# Side-chain requirements for an antibody Fv against an Aurantimonas XRE-family regulator

The site on this target, a transcriptional regulator with an XRE-family helix-turn-helix domain from Aurantimonas, posed a problem of mixed chemistry. Its helices placed acidic and basic side chains close together, while the adjoining loops exposed backbone groups and small nonpolar surfaces. A binder had to cover these surfaces while compensating the polar groups for the water it displaced.

Target sequence: MDNITARRDHDTLGGRIQRSRETLGMATSQLAARLGVKPETMRGWERDRAEPRANKLITLAGILGVSPAWLIGGYGAAPEDEPVPGSDHADRLAALRSRRDGLDREIARLEEQDSAAG

Starting Fv: VH: EVQLLESGGGLVQPGGSLRLSCAASGFTVSYSNMSWVRQAPGKGLEWVSSILSYPGTTYYADSVKGRFTISRDNSKNTLYLQMNSLRAEDTAVYYCARNRAPRPRDPRNNYVWGQGTTVTVSS VL: QAVLTQPASLSASPGASASLTCTLRSGYNVGDFIIYWYQQKPGSPPQYLLRYESDSEKQQGSGVPSRFSGSKDASANAGILLISGLQSEDEADYYCMIVDDMAEVFGGGTKLTVL

Computed backbone of the complex, before any changes:
Amino acid sequence: MDNITARRDHDTLGGRIQRSRETLGMATSQLAARLGVKPETMRGWERDRAEPRANKLITLAGILGVSPAWLIGGYGAAPEDEPVPGSDHADRLAALRSRRDGLDREIARLEEQDSAAG
Amino acid sequence: EVQLLESGGGLVQPGGSLRLSCAASGFTVSYSNMSWVRQAPGKGLEWVSSILSYPGTTYYADSVKGRFTISRDNSKNTLYLQMNSLRAEDTAVYYCARNRAPRPRDPRNNYVWGQGTTVTVSS
Amino acid sequence: QAVLTQPASLSASPGASASLTCTLRSGYNVGDFIIYWYQQKPGSPPQYLLRYESDSEKQQGSGVPSRFSGSKDASANAGILLISGLQSEDEADYYCMIVDDMAEVFGGGTKLTVL
Repeated sequence: MDNITARRDHDTLGGRIQRSRETLGMATSQLAARLGVKPETMRGWERDRAEPRANKLITLAGILGVSPAWLIGGYGAAPEDEPVPGSDHADRLAALRSRRDGLDREIARLEEQDSAAG
Repeated sequence: EVQLLESGGGLVQPGGSLRLSCAASGFTVSYSNMSWVRQAPGKGLEWVSSILSYPGTTYYADSVKGRFTISRDNSKNTLYLQMNSLRAEDTAVYYCARNRAPRPRDPRNNYVWGQGTTVTVSS
Repeated sequence: QAVLTQPASLSASPGASASLTCTLRSGYNVGDFIIYWYQQKPGSPPQYLLRYESDSEKQQGSGVPSRFSGSKDASANAGILLISGLQSEDEADYYCMIVDDMAEVFGGGTKLTVL
């Protein structure tokens, strides 16, 4: 049986959405309502089962009070994202894997643009 | 280590003003959601104001709206609460807080509170 | 009318369990909120204990013993803080909190006495 909490990558797009929402004290249903989507859609995004389109991501960053660049790709200033002194090996690996996954997604987007162009 | 140190409290007459400061160390104030919460003598906790990390949107309790202003100075890593038109009911210990860390498994993911600074409003 | 109502006091024996309630006002649904819990001992600032949205969406504060747990009672429209295996150091004031439209809303607090 999968443990949904144990499988979420806290440095993924979905993890950044969830952390930012929880920082505001918002339940999933509150955020979904503000964005005009169903709660199951929001849960799917937070659990990395799907990704919002770009216009939803910009709106989402505004609602969450975080920079769009950080929310989308993990780049730039991050809310309370300073390194934790003495953080364990597993946490450091998870952070590095999240950065790699973000880069892979950006590469894929660029490759999609190349295919569409030509 | 995350630390918050409030200062600027004191005795002030009704209608007066004070500015509270909250010097932060161990994290960057502008990357964090920050709040002021107060506690009147013998009473419970009352939220006063919050400021979000981006783009710095501010929120206020109805009881202080129009009289108090939350702000921050990123170069000094300091949160402020400007309190104007003070009333007797503003008498309280004022806590600065970093609310709800953005990383749920962060060992510092507890909400961090300062030790408080006391404001007394009396004639 | 207060948004969150907590009983003013509660007493329980060492080793027993205490169940602290945080009841939301009519018009609020406990299922729509994350319930936060704080402990405050005399002369000290509050300390974060935990938050609870659901069994799959909850978080224990750093250093908070597992005998502290959160839940919800939908029929009572209430958040619950359960403290099992009560110890003398658990004697404190306990506050619940929700965020309602970006405003932090605290309950009035419960003074827990461990006899």

None of these antibodies was made or assayed, and all structures and binding effects were computed. HC and LC mark heavy- and light-chain residues, and unprefixed residues belong to the target. Numbering runs sequentially along each chain and follows no antibody scheme. Each round was compared with the baseline, the best design up to that point.

## Round 1: HC Y31S and HC R103K

Pairing HC Y31S in CDR-H1 with HC R103K in CDR-H3 left predicted binding about the same, and the starting design remained the baseline. Serine lay against P79, whereas tyrosine had touched A77, and the backbone hydrogen bond with E80 persisted. Lysine kept the salt bridge to D81, although both it and HC P104 lost contact with R19. Preserving the backbone bond and the charge may have been enough.

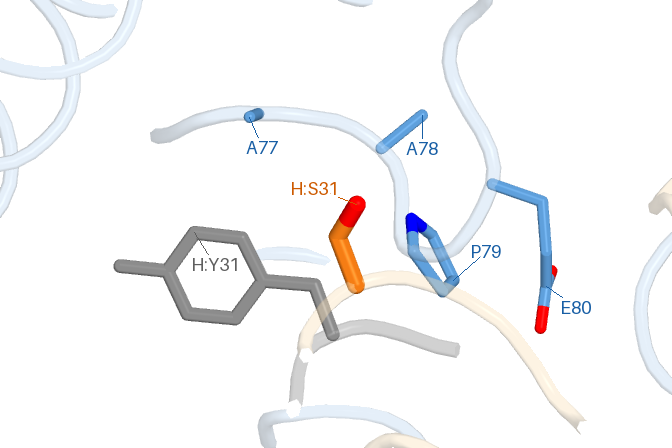
HC Y31S near A77, P79 and E80, with the old side chain in gray, the new one in orange and target residues in blue. In every panel, a dashed line is a polar contact in that particular model; a bond that most other predictions lack is treated as absent in the text.

## Round 2: HC Y54T, HC P102V and LC E53R

The variant carrying HC Y54T, HC P102V and LC E53R was predicted to bind worse and was dropped. In the baseline, HC Y54 in CDR-H2 lay along G65 through P68, HC P102 in CDR-H3 rested against P79 and E80, and LC E53 in CDR-L2 formed a salt bridge with R21. The variant could not be placed reliably on the target. Loss of an aromatic surface, a loosened loop and a reversed charge were all plausible causes.

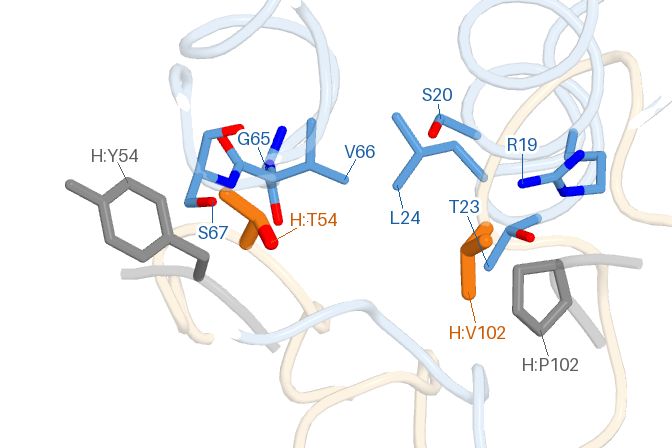
HC Y54T and HC P102V overlaid on the baseline pose, near R19, T23 and G65 through S67.

## Round 3: HC Y31F, HC N33H and LC M102Y

Predicted binding was stronger with HC Y31F and HC N33H in CDR-H1 and LC M102Y in CDR-L3, and all three entered the baseline. HC F31 kept the contacts with A77 and E80 and added P79. HC H33 reached L24 and G65 as well as T23, the asparagine's only partner. LC Y102 traded methionine's contact with L24 for packing against M26 and R34 and a hydrogen bond to the I63 backbone. Broader coverage probably helped, but this round did not separate the three contributions.

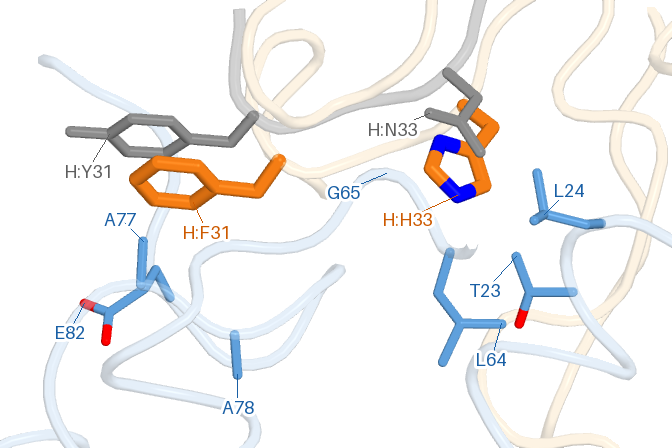
HC Y31F and HC N33H beside T23, L24, G65 and A77.

## Round 4: HC Y54H, HC R105L and LC Y102R

Together, HC Y54H, HC R105L and LC Y102R made predicted binding much weaker, so the baseline stood. No dependable pose emerged. HC R105 in CDR-H3 had lacked a stable partner, but HC Y54 had covered V66 through P68, and LC Y102 had lain against M26 and R34. A smaller ring at the first patch and a positive charge near R34 could each have been costly.

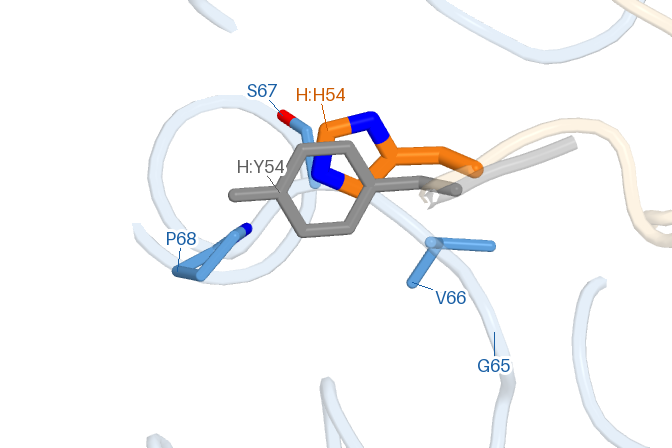
HC Y54H superimposed on the baseline pose beside G65 through P68.

## Round 5: LC Y102L

The single replacement LC Y102L weakened predicted binding and was not kept. Leucine touched L24, as the original methionine had, and gave up M26, R34 and the hydrogen bond to I63. Hydrophobicity alone therefore seemed insufficient here, since leucine has neither the reach of the ring nor its hydroxyl group.

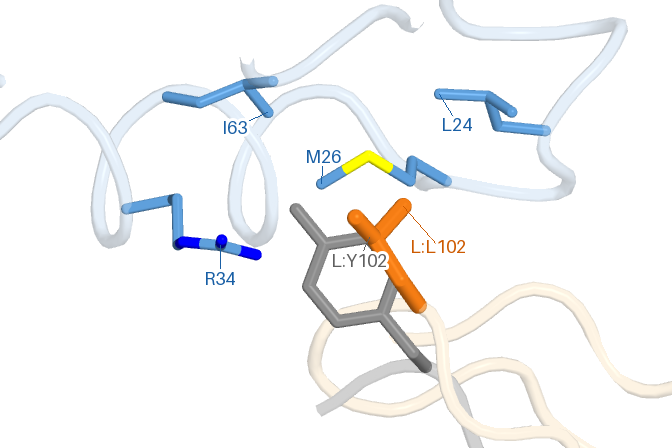
LC Y102L among L24, M26, R34 and I63.

## Round 6: LC E53R

With LC E53R alone, the Fv was predicted to bind far worse, and glutamate was retained. It had paired with R21, rested against A27 and hydrogen-bonded to the T28 backbone, despite lying near the acidic E22. The arginine variant had no reliable modelled position. Arginine would be expected to repel R21 and could not accept a backbone hydrogen bond, which apparently outweighed any attraction to E22. This replacement may also have contributed to the loss in round 2.

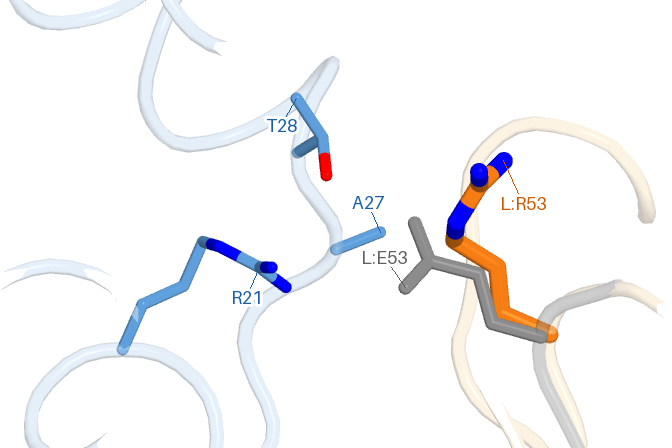
LC E53R laid onto the baseline pose next to R21, A27 and T28.

## Round 7: HC R103K

On its own, HC R103K left predicted binding essentially unchanged, and the baseline kept arginine. Both side chains formed a salt bridge with D81. Lysine lay against E80 instead of R19, giving up some packing but also escaping a nearby positive charge, and these effects may have cancelled. Elsewhere, LC V99 lost a backbone hydrogen bond to Q30.

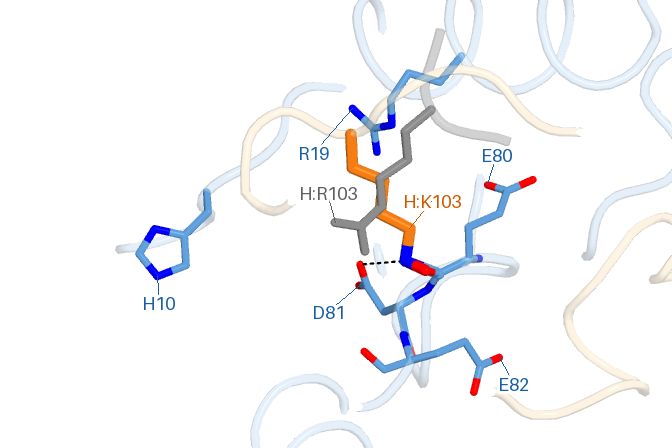
HC R103K with R19, E80 and D81.

## Round 8: HC H33N, HC R103K and LC Y102M

Predicted binding was far weaker when HC R103K accompanied two reversions, HC H33N and LC Y102M, and the variant was discarded. Its placement on the target was uncertain. The reversions removed the histidine that had spanned T23, L24 and G65 and the tyrosine that had engaged M26, R34 and I63. Because lysine alone had been neutral, these were the likelier causes, although their shares were unresolved.

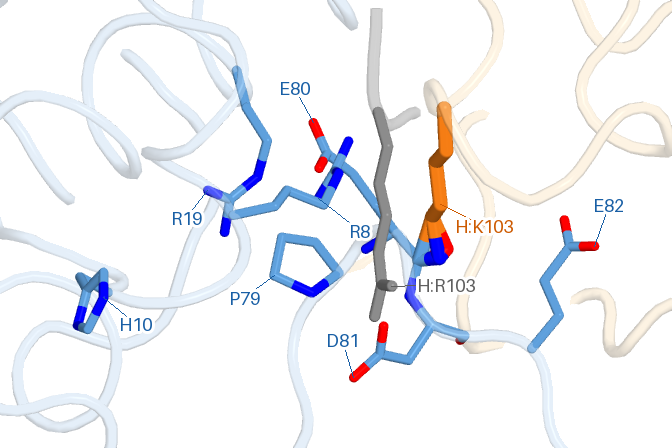
HC R103K in the vicinity of R19 and P79 through E82.

## Round 9: HC N99P and LC Y36H

The design with HC N99P in CDR-H3 and LC Y36H in CDR-L1 was predicted to bind better and became the baseline. Proline settled against T23, where asparagine had made no lasting contact. Histidine only grazed G25, whereas tyrosine had packed against it and hydrogen-bonded to the E22 backbone. The Fv also shifted, losing the packing of HC R100 against T23 and of LC V99 against L24. Proline may have stiffened its loop, and the smaller ring may have allowed a better overall fit.

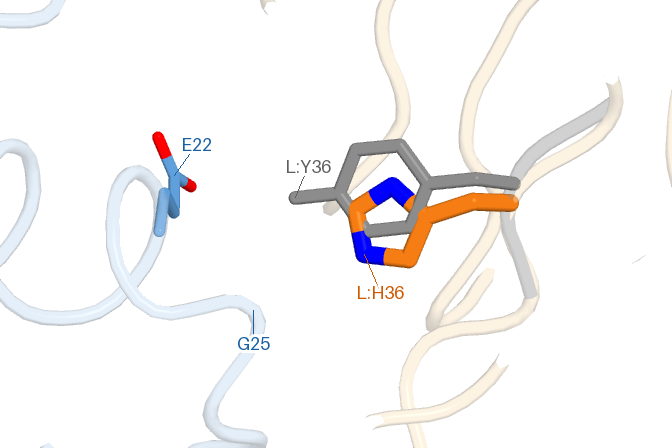
LC Y36H beside E22 and G25.

## Round 10: LC R51Y and LC E53W

Introducing LC R51Y in the framework and LC E53W in CDR-L2 greatly weakened predicted binding, and neither was carried forward. LC R51 had formed a salt bridge with E22, while LC E53 had paired with R21 and hydrogen-bonded to both the backbone and side chain of T28. No trustworthy pose was obtained. Bulky neutral rings presumably could not substitute for two charges matched to adjacent, opposite charges on the target.

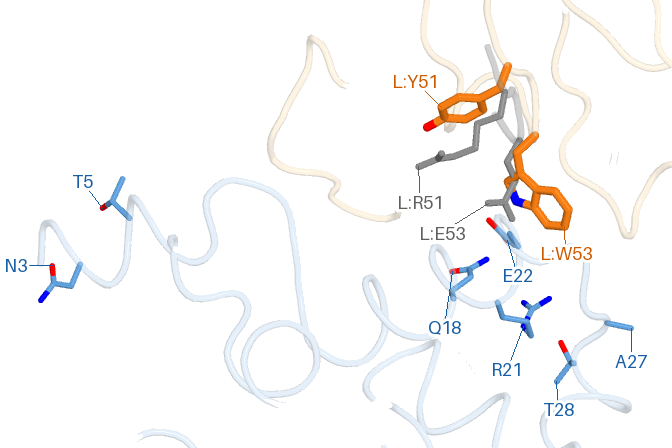
LC R51Y and LC E53W near R21, E22, A27 and T28.

## Round 11: LC Y102M

The reversion LC Y102M gave weaker predicted binding, so tyrosine stayed. In a shifted pose, methionine touched L24 and R34 but lacked the M26 contact and the hydrogen bond to I63. Together with the leucine result, this suggested that the position suited a ring with a polar tip, and that tyrosine had contributed to the gain in round 3.

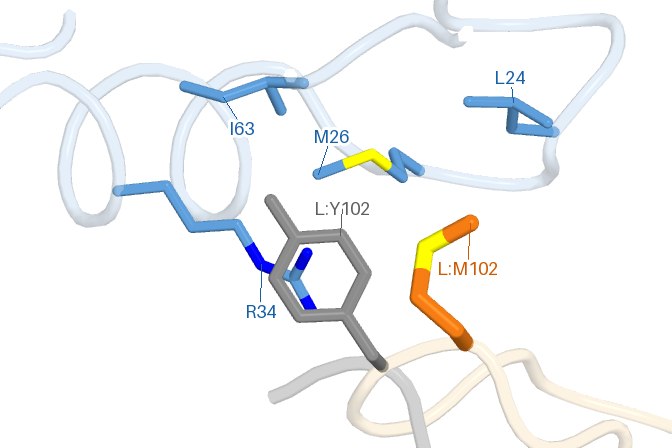
LC Y102M surrounded by L24, M26, R34 and I63.

## Round 12: LC H36Y

The LC H36Y revertant was predicted to bind worse, and histidine remained in the baseline. Tyrosine restored the hydrogen bond to the E22 backbone and firmer contact with G25. As the pose moved, HC S53, HC R100 and HC R103 also gained contacts with G65, T23 and R19, respectively. These added contacts did not explain the decline, but the comparison showed that histidine was preferred when HC P99 was present.

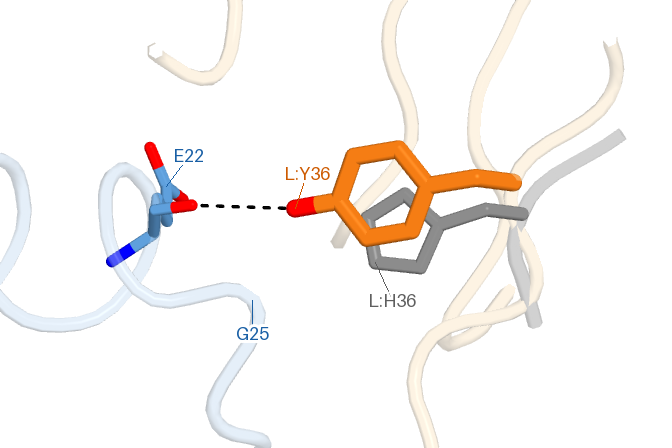
LC H36Y next to E22 and G25.

## Round 13: HC P107K

Predicted binding became stronger with HC P107K in CDR-H3, and the replacement was adopted. Neither proline nor lysine made a persistent contact with the target, so direct interactions offered no explanation. The pose did shift, possibly because removing proline freed the loop to adopt a different shape.

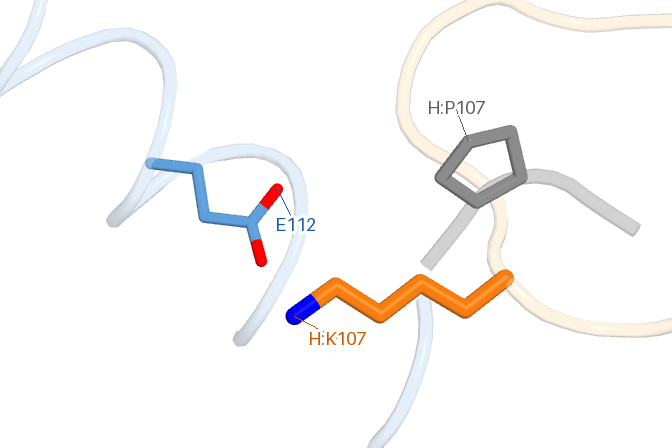
HC P107K and E112, with the earlier Fv overlaid on the new pose.

## Round 14: HC P104L, HC R105N and LC D32T

A variant combining HC P104L and HC R105N in CDR-H3 with LC D32T in CDR-L1 was predicted to bind much worse and was set aside. Leucine lay against R19, whereas proline had brushed D9, and asparagine gained a marginal contact with A6. Threonine, like aspartate, only skimmed A27, S29 and Q30. The Fv moved, and LC H36 lost its packing against G25 while LC E53 lost a hydrogen bond to T28. A disturbed light-chain fit may have been responsible, but no single replacement could be blamed.

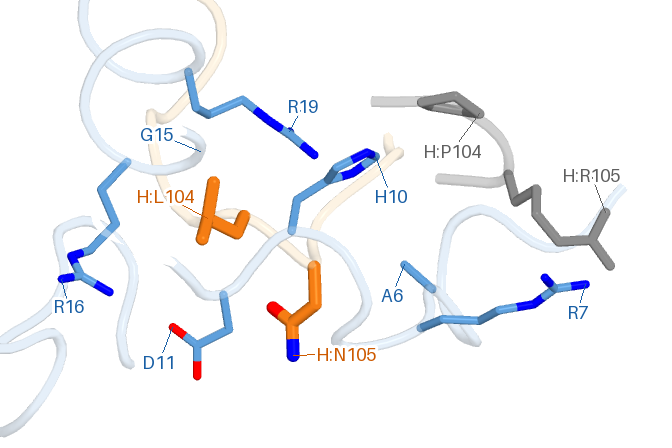
HC P104L and HC R105N near A6 and R19, with the earlier Fv superimposed on the new pose.

## The resulting design and what the predictions favored

The best design came from round 13 and was predicted to bind far better than the starting Fv. It carried HC Y31F, HC N33H, HC N99P, HC P107K, LC Y36H and LC M102Y, and its interface was modelled with confidence.

Final Fv: VH: EVQLLESGGGLVQPGGSLRLSCAASGFTVSFSHMSWVRQAPGKGLEWVSSILSYPGTTYYADSVKGRFTISRDNSKNTLYLQMNSLRAEDTAVYYCARPRAPRPRDKRNNYVWGQGTTVTVSS VL: QAVLTQPASLSASPGASASLTCTLRSGYNVGDFIIHWYQQKPGSPPQYLLRYESDSEKQQGSGVPSRFSGSKDASANAGILLISGLQSEDEADYYCMIVDDYAEVFGGGTKLTVL

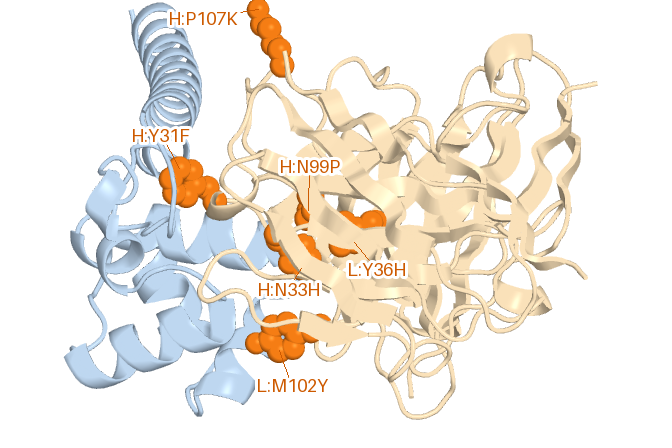
The whole final complex, with the target in pale blue, the Fv in pale orange and side chains that differ from the start as orange spheres.

The predictions favored complementary charges around a closely covered stretch from T23 to A27. The clearest preferences were for an acidic side chain at LC 53, facing R21 and T28, and tyrosine at LC 102, reaching M26, R34 and I63. Salt bridges from LC R51 to E22, LC E57 to R8 and R47, and LC D101 to R34 completed the charge pattern, although none was tested alone. On the heavy chain, the rings of HC H33, HC Y54 and HC P99 covered L24, V66 through P68, and T23, respectively, with support only from combined replacements.

Histidine was favored over tyrosine at LC 36 and lysine over proline at HC 107, for reasons the contacts did not reveal, while HC 103 accepted either arginine or lysine. The predictions argued against reversing the charge at LC 53, exchanging the LC 51 and LC 53 pair for aromatics, or placing leucine or methionine at LC 102.